# Fitting a minibinder to a DUF3168 protein

The binder covers a patch of β-strands, bordered by loops and the end of a helix, on a DUF3168 domain-containing protein from Stappiaceae. It has 78 residues and meets this surface mainly through its third and fourth helices.

Target sequence: MSLSGVQTALRAGLFSLLKADGVLSGLLGPDRIFETPPRADAFPYLVLESMETRPLLTEIGEGMVHTLALSVFSRKLSRDEAAQAAGRAAEVLMTGPVSLTGNRLVNLTLTSVLSRKLRDGRGYRASSSLRAVTEPLT

Starting binder: MDEIERYLAAMDRILKNPNLDPEKDALKKEIAKLSVDDFLLLLRKFSVLYAGDESQVEEAERLADELYEARLRYRREQ

Co-folded model of the target and the binder:
């Protein structure tokens, strides 16, 4: 499967799991989970900011490593809304049953978290950096 | 302690003490025989232990990758 094909499968599998979680949708409100940045201000929201994929360095060479950045943006005066939603999203991905078309999720790790006031001073961004390892089923 | 929790404890010890090469080699052989579902469960539990721990997470990822490669080699040779 191509690098873009495995990225598509991974993105779809992760976002299917995120969208199914009632606690996360309760924190964000309906229809606030985006694979690409929304065109309108629909705060709070979660978005995939980046995904980079490269081969896992093994002699067998079938695994892929994906580095992802997920962010929650909030307009509240406190960092809590963004941080709580970002924390729940990471928990859902790390513990939930991820299903990938044509691939298997081997491992998913939360590598770092960041909380930052937005540049315009009107809200907060909470970001999670994750590392996923996948392998083809065949 | 069940088998998965025993392996998890061994992985944690190996991560924290770089001089445990014989224990790591023994662990590789045992883990390689696990079903795919049990191996994936083990890795998921290990990843949760170090989630967001910037001081340990890189080493934990490296150990997990090493165990994954060892399992691939074992299955290829069987």
């Amino acid at each position: 499967m191509s690098l873009s094909g495995v990225q598509t499968a991974l993105r779809a599998g992760l976002f299917s799991l995120l969208k199914a979680d009632g606690v996360l949708s309760g924190l964000l409100g309906p229809d606030r989970i985006f694979e690409t940045p929304p065109r309108a201000d629909a705060f709070p929201y979660l978005v995939l900011e980046s995904m980079e994929t490269r081969p896992l360095l093994t002699e067998i060479g079938e695994g892929m490593v994906h580095t992802l950045a997920l962010s929650v943006f909030s307009r509240k005066l406190s960092r809590d809304e963004a941080a709580q939603a970002a924390g729940r999203a990471a928990e859902v991905l790390m513990t939930g049953p991820v299903s990938l078309t044509g691939n298997r999720l081997v491992n998913l790790t939360l590598t770092s978290v960041l909380s930052r006031k937005l540049r315009d001073g009107r809200g907060y961004r909470a970001s999670s950096s994750l590392r996923a390892v996948t392998e083809p089923l065949t | 302690m069940d088998e998965i929790e025993r392996y998890l404890a061994a992985m944690d010890r190996i991560l924290k003490n770089p001089n445990l090469d014989p224990e790591k080699d023994a662990l590789k052989k045992e883990i390689a025989k696990l079903s795919v579902d049990d191996f994936l469960l083990l890795l998921r539990k290990f990843s949760v232990l170090y989630a967001g721990d910037e001081s340990q997470v890189e080493e934990a990822e490296r150990l997990a990758d090493e165990l994954y490669e060892a399992r691939l080699r074992y299955r290829r040779e069987q």

All structures and shifts in binding here come from computation, not experiment. Each trial swaps binder residues in the parent, the best design so far, and swaps carry forward only when they improve on it.

## Trial 1

What does Leu40→Phe/Asp65→Thr do?

It is predicted to diminish binding sharply. Phe40 keeps leucine's contacts with target Arg104 and Val106, but Thr65 only grazes target Arg131, where aspartate formed a salt bridge. Although binder Glu61 picks up a bridge to that arginine, binder Val36 and Leu43 lose contacts. The lost charge or the larger ring could be responsible.

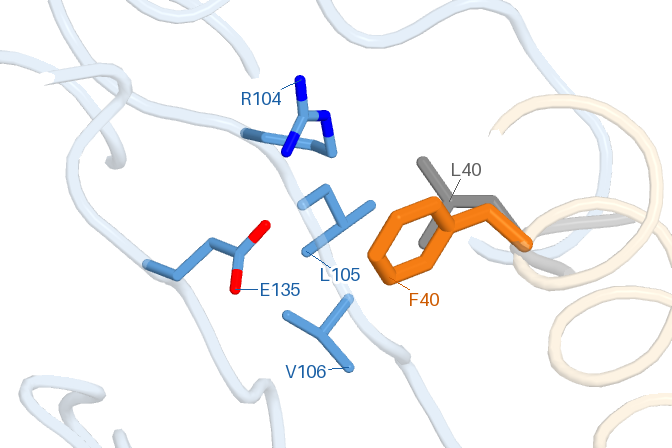
Leu40→Phe near target Arg104 and Val106, with the old side chain gray, the new one orange and target residues blue. Each close-up shows one of several predicted models, with close polar atoms joined by dashes; a bond that most other predictions lack is treated as absent in the text.

## Trial 2

How does Leu72→Val/Arg73→Gln fare?

Predicted binding is about the same. Valine still reaches target Ile60, while glutamine gives up the salt bridge to target Glu59. New hydrogen bonds from binder Ser47 and Arg76 to the target backbone may compensate.

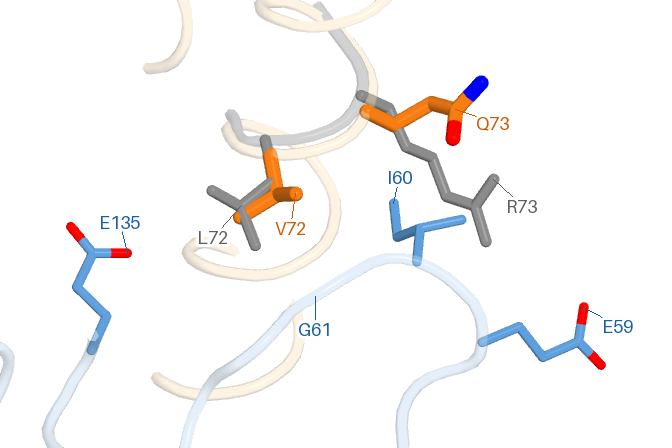
Leu72→Val/Arg73→Gln beside target Glu59 and Ile60.

## Trial 3

What comes of Leu40→Pro/Ser47→Asn?

The pair roughly matches the parent in silico. Proline retains the contacts with target Arg104 and Val106, and Asn47 hydrogen-bonds to target Thr109 as well as serine's partner, Asn107. Gains nearby, including binder Phe39 against target Val106, may balance lost contacts with target Thr58 and Glu59.

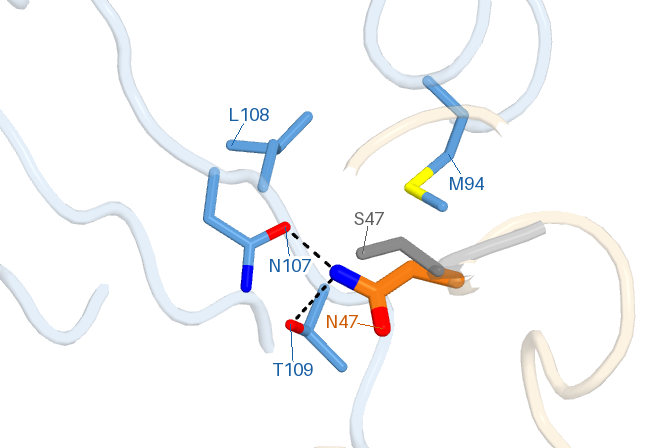
Ser47→Asn beside target Asn107 and Thr109.

## Trial 4

What happens with Leu40→Tyr/Asp65→Phe?

This design is far less likely to bind, by the model, and cannot be placed reliably on the target. Phenylalanine cannot reproduce aspartate's salt bridge to target Arg131, and tyrosine may crowd leucine's site against target Arg104 and Val106.

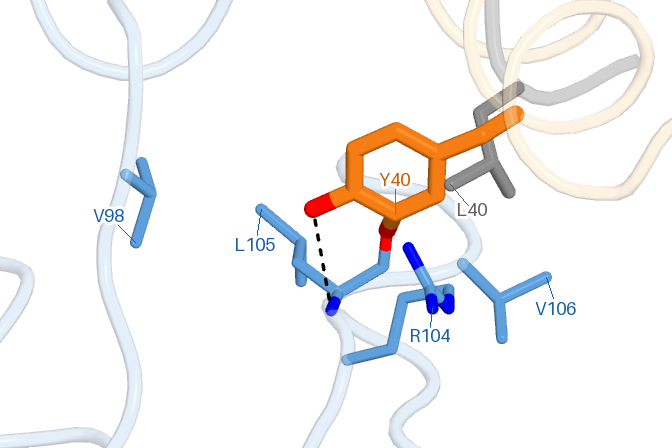
Leu40→Tyr near target Arg104 and Val106.

## Trial 5

How does Glu54→Asp/Glu69→Pro compare with the parent?

It underperforms badly in silico, leaving no dependable contacts to inspect. Binder Glu54 only brushes the target in the parent, while Glu69 rests against target Thr58. Proline, which lacks a backbone amide hydrogen, may disrupt the fourth helix here.

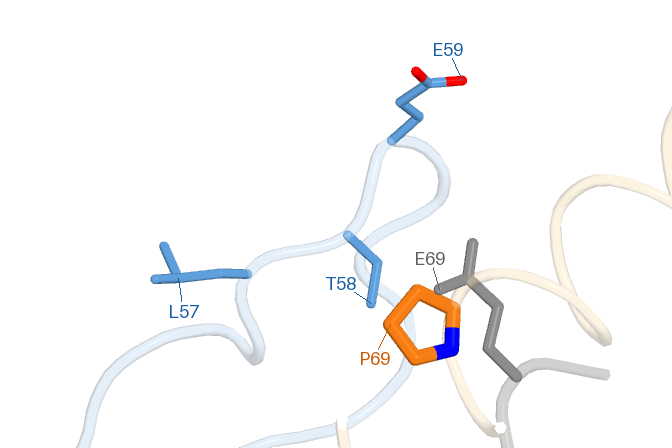
Glu69→Pro beside target Leu57, Thr58 and Glu59.

## Trial 6

What is the effect of Leu43→Trp/Val57→Gln?

The swaps are expected to reduce affinity greatly. In the parent, Leu43 lies against target Asn107 and Val57 against target Thr111. Larger replacements may not fit, though the variant's placement is too uncertain to tell.

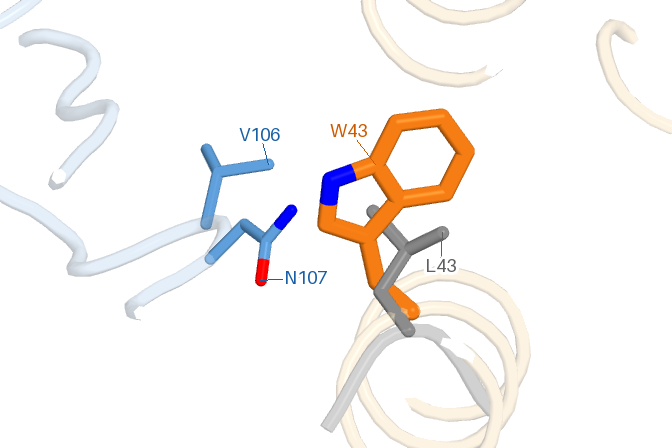
Leu43→Trp near target Val106 and Asn107.

## Trial 7

Where does Asp65→Asn/Glu69→Asp lead?

It gives a much poorer predicted binder, with no well-defined position on the target. Asparagine keeps aspartate's size but lacks the charge that pairs with target Arg131. That suggests the charge matters, although Asp69 also suits a helix less well than glutamate.

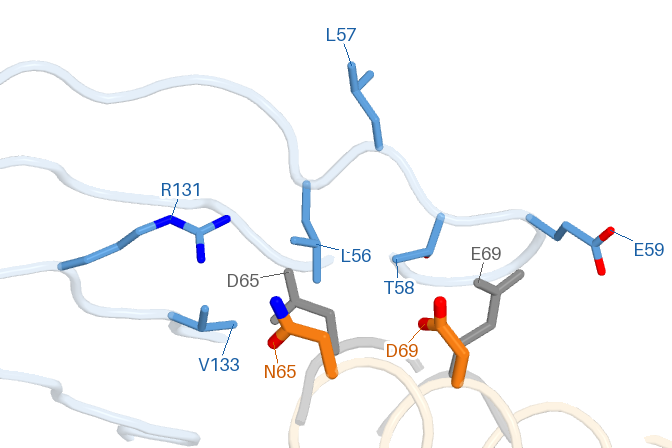
Asp65→Asn/Glu69→Asp with target Thr58 and Arg131.

## Trial 8

What does Val36→Ile/Glu69→Ala do?

It is predicted to boost binding and becomes the parent. Ile36 still touches target Arg104, and Ala69 still touches target Thr58. Binder Ser47 gains a hydrogen bond to the backbone of target Leu108, while binder Arg73 loses its salt bridge. These contacts do not clearly explain the gain, though alanine's preference for helices may contribute.

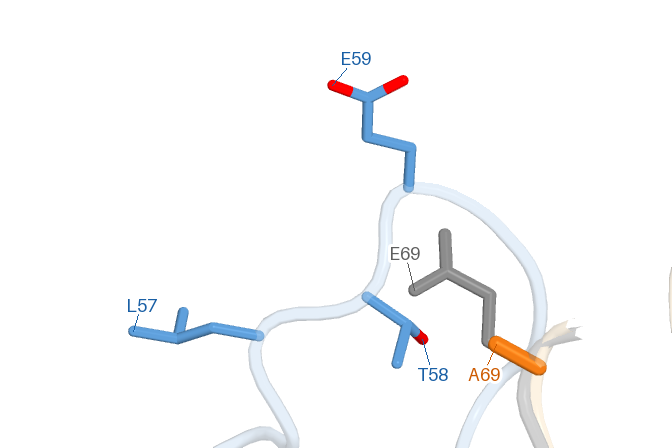
Glu69→Ala beside target Leu57, Thr58 and Glu59.

## Trial 9

How does Ser47→Leu/Val57→Thr fare?

In silico, it underperforms the parent by a wide margin. Leucine touches target Asn107 and Thr109 but cannot make serine's hydrogen bonds to Asn107 and the Leu108 backbone. Binder residue 57 also shifts from target Thr111 to Thr109. Covering polar groups without bonding to them is a plausible cost.

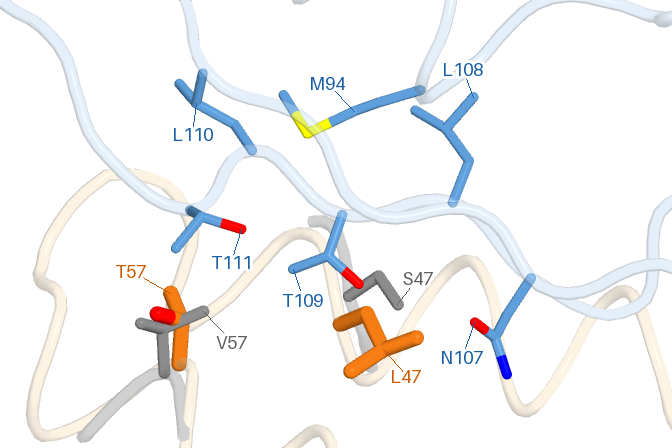
Ser47→Leu/Val57→Thr along target Asn107, Thr109 and Thr111.

## Trial 10

What about Ser47→His/Val57→Leu?

By the model, binding becomes far less likely, and no trustworthy arrangement emerges. Histidine may be too bulky for serine's place beside target Asn107, or leucine may fit against target Thr111 less well than valine.

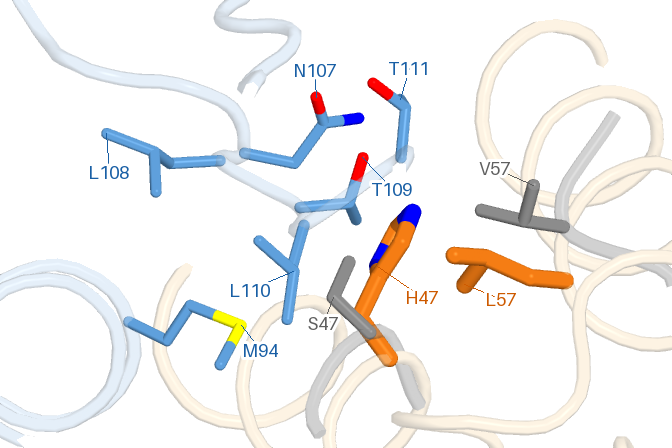
Ser47→His/Val57→Leu along target Asn107, Thr109 and Thr111.

## Trial 11

What follows from Arg44→Lys/Leu49→Ile?

Expected affinity is essentially unchanged. Arginine hydrogen-bonds to the backbone of target Leu93, Met94 and Gly96, whereas lysine reaches only Gly96. A positive charge near this helix end may be enough. Neither side chain at binder position 49 touches the target consistently.

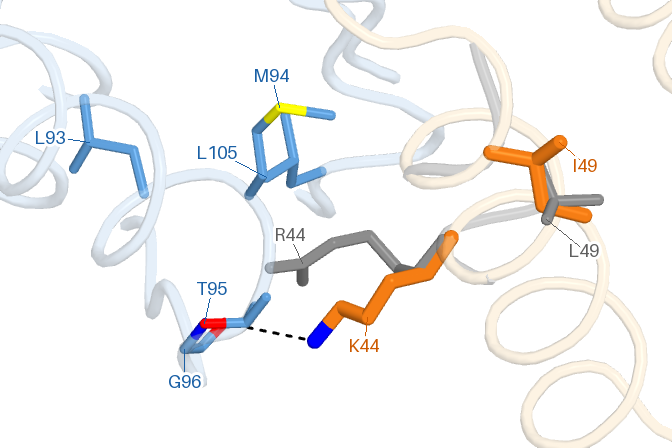
Arg44→Lys/Leu49→Ile with target Leu93, Met94 and Gly96.

## Trial 12

What happens with Leu40→Pro/Glu61→Ile?

The pair is expected to enhance affinity, and both swaps carry forward. Ile61 loses glutamate's hydrogen bond to target Thr109 but offers a nonpolar surface to that residue and target Arg131. Pro40 keeps leucine's partners, while binder Phe39 gains target Val106 and binder Arg44 gains target Leu105 and Asn107. Similar contacts in trial 3 suggest that proline lets the helix settle closer, but neither swap is tested alone.

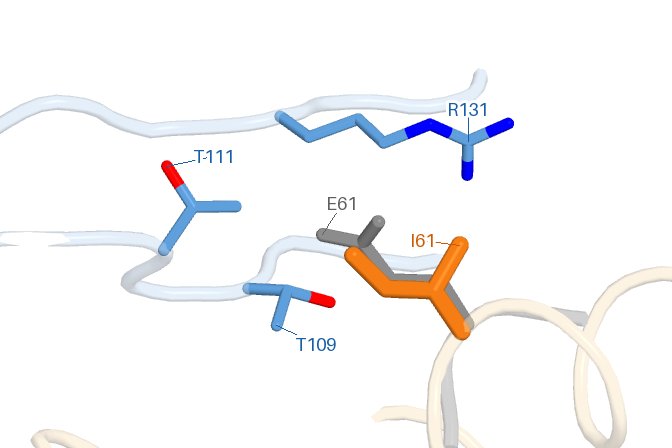
Glu61→Ile near target Thr109 and Arg131.

## Trial 13

How does Ile14→Leu/Ser47→Asn compare?

It is a poorer predicted binder than the parent. Binder position 14 has no lasting target contact, and Asn47 keeps serine's hydrogen bonds to target Asn107 and Thr109. Binder Val48 loses touch with target Met94, perhaps displaced by its larger neighbor.

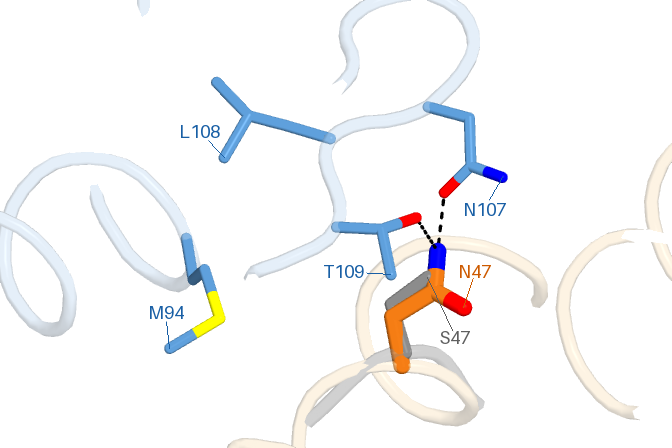
Ser47→Asn with target Met94, Asn107 and Thr109.

## Trial 14

What comes of Lys45→Arg/Ser47→Asn?

These swaps are predicted to diminish binding. Binder position 45 makes no consistent target contact before or after, and Asn47 retains serine's partners, so the contacts leave the decline unexplained.

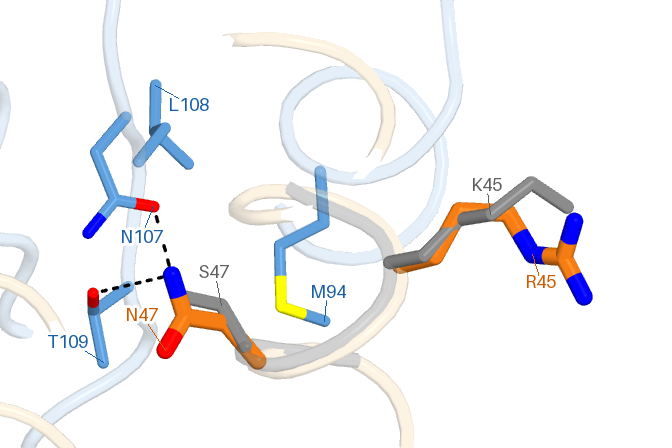
Lys45→Arg/Ser47→Asn with target Asn107 and Thr109.

## Trial 15

What does Ser47→Asn/Val48→Ile do?

It underperforms in silico. Asn47 again keeps the hydrogen bonds, but binder residue 48 moves from target Met94 to Thr95, and binder Arg44 loses target Asn107. Asparagine is common to three successive declines, which suggests that serine fits this parent better.

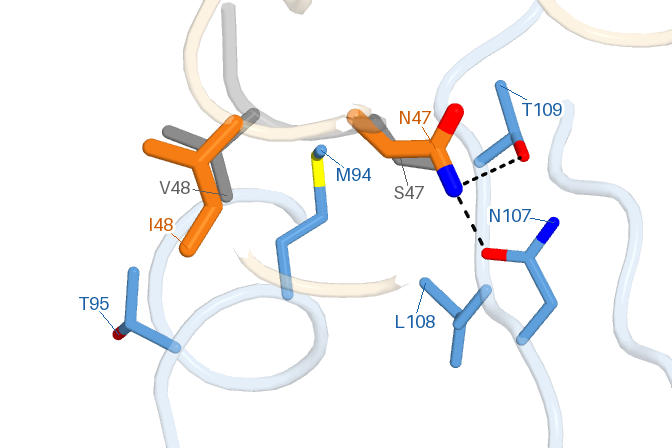
Ser47→Asn/Val48→Ile near target Met94, Thr95 and Asn107.

## Trial 16

Where does Pro40→Tyr/Ile61→Arg lead?

A large reduction in affinity is expected, and the binder's placement becomes uncertain. Arginine would put a positive charge where isoleucine touches target Arg131. Tyrosine may also be too large for proline's site by target Arg104 and Val106.

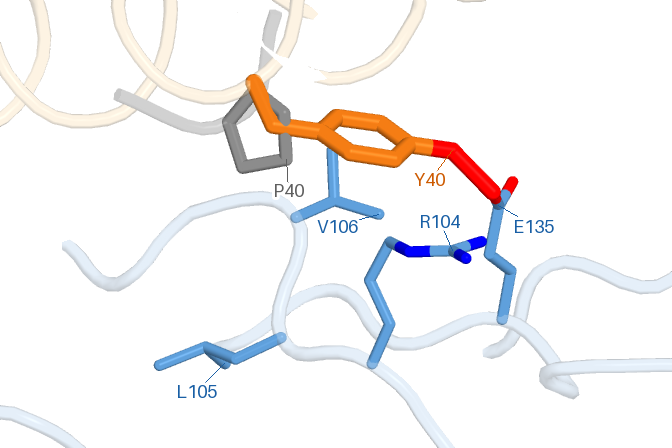
Pro40→Tyr near target Arg104 and Val106.

## Trial 17

What is the effect of Tyr68→Met/Leu72→Phe?

The result is a far poorer predicted binder. Methionine keeps target Leu56, Val106 and Val133 but loses Leu57 and tyrosine's hydrogen bond to Glu135. Phe72 trades target Leu57 and Ile60 for Leu56 and Gly63, and binder Arg76 loses its bond to the backbone of target Glu59. Either swap could loosen this end of the interface.

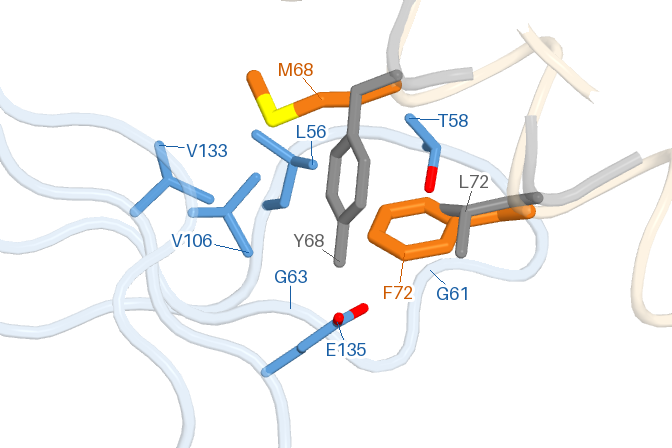
Tyr68→Met/Leu72→Phe among target Leu56, Gly61, Val106 and Glu135.

## The resulting design

The best design overall comes from trial 12. It carries Val36→Ile/Leu40→Pro/Glu61→Ile/Glu69→Ala and outperforms the starting binder in silico.

Final binder: MDEIERYLAAMDRILKNPNLDPEKDALKKEIAKLSIDDFPLLLRKFSVLYAGDESQVEEAIRLADELYAARLRYRREQ

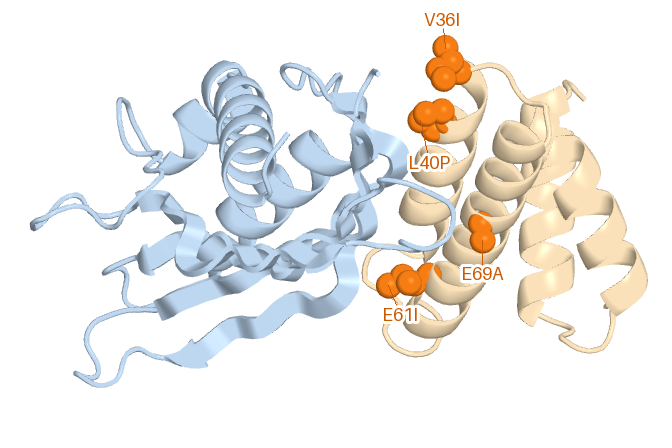
The final complex, with the target pale blue, the binder pale orange and side chains that differ from the start as orange spheres.

## What does this target want from a binder?

Along the target's strands, the predictions favor compact nonpolar side chains: binder Ile36 and Pro40 against target Arg104, binder Val57 against target Thr111, and binder Ile61 against target Thr109 and Arg131. Binder Tyr68 covers a hydrophobic patch while hydrogen-bonding to target Glu135, and an aliphatic residue at binder position 72 meets the loop around target Ile60.

The favored polar anchors are a small Ser47 bonding to target Asn107 and Thr109, a negative Asp65 facing target Arg131, and a positive residue at binder position 44 near the backbone of target Gly96.

The predictions argue against aromatic rings at binder position 40, larger residues at 47, a neutral residue at 65, a positive charge at 61 and proline at 69. Because every trial pairs its swaps, each of these preferences is an inference, firmest where several trials agree.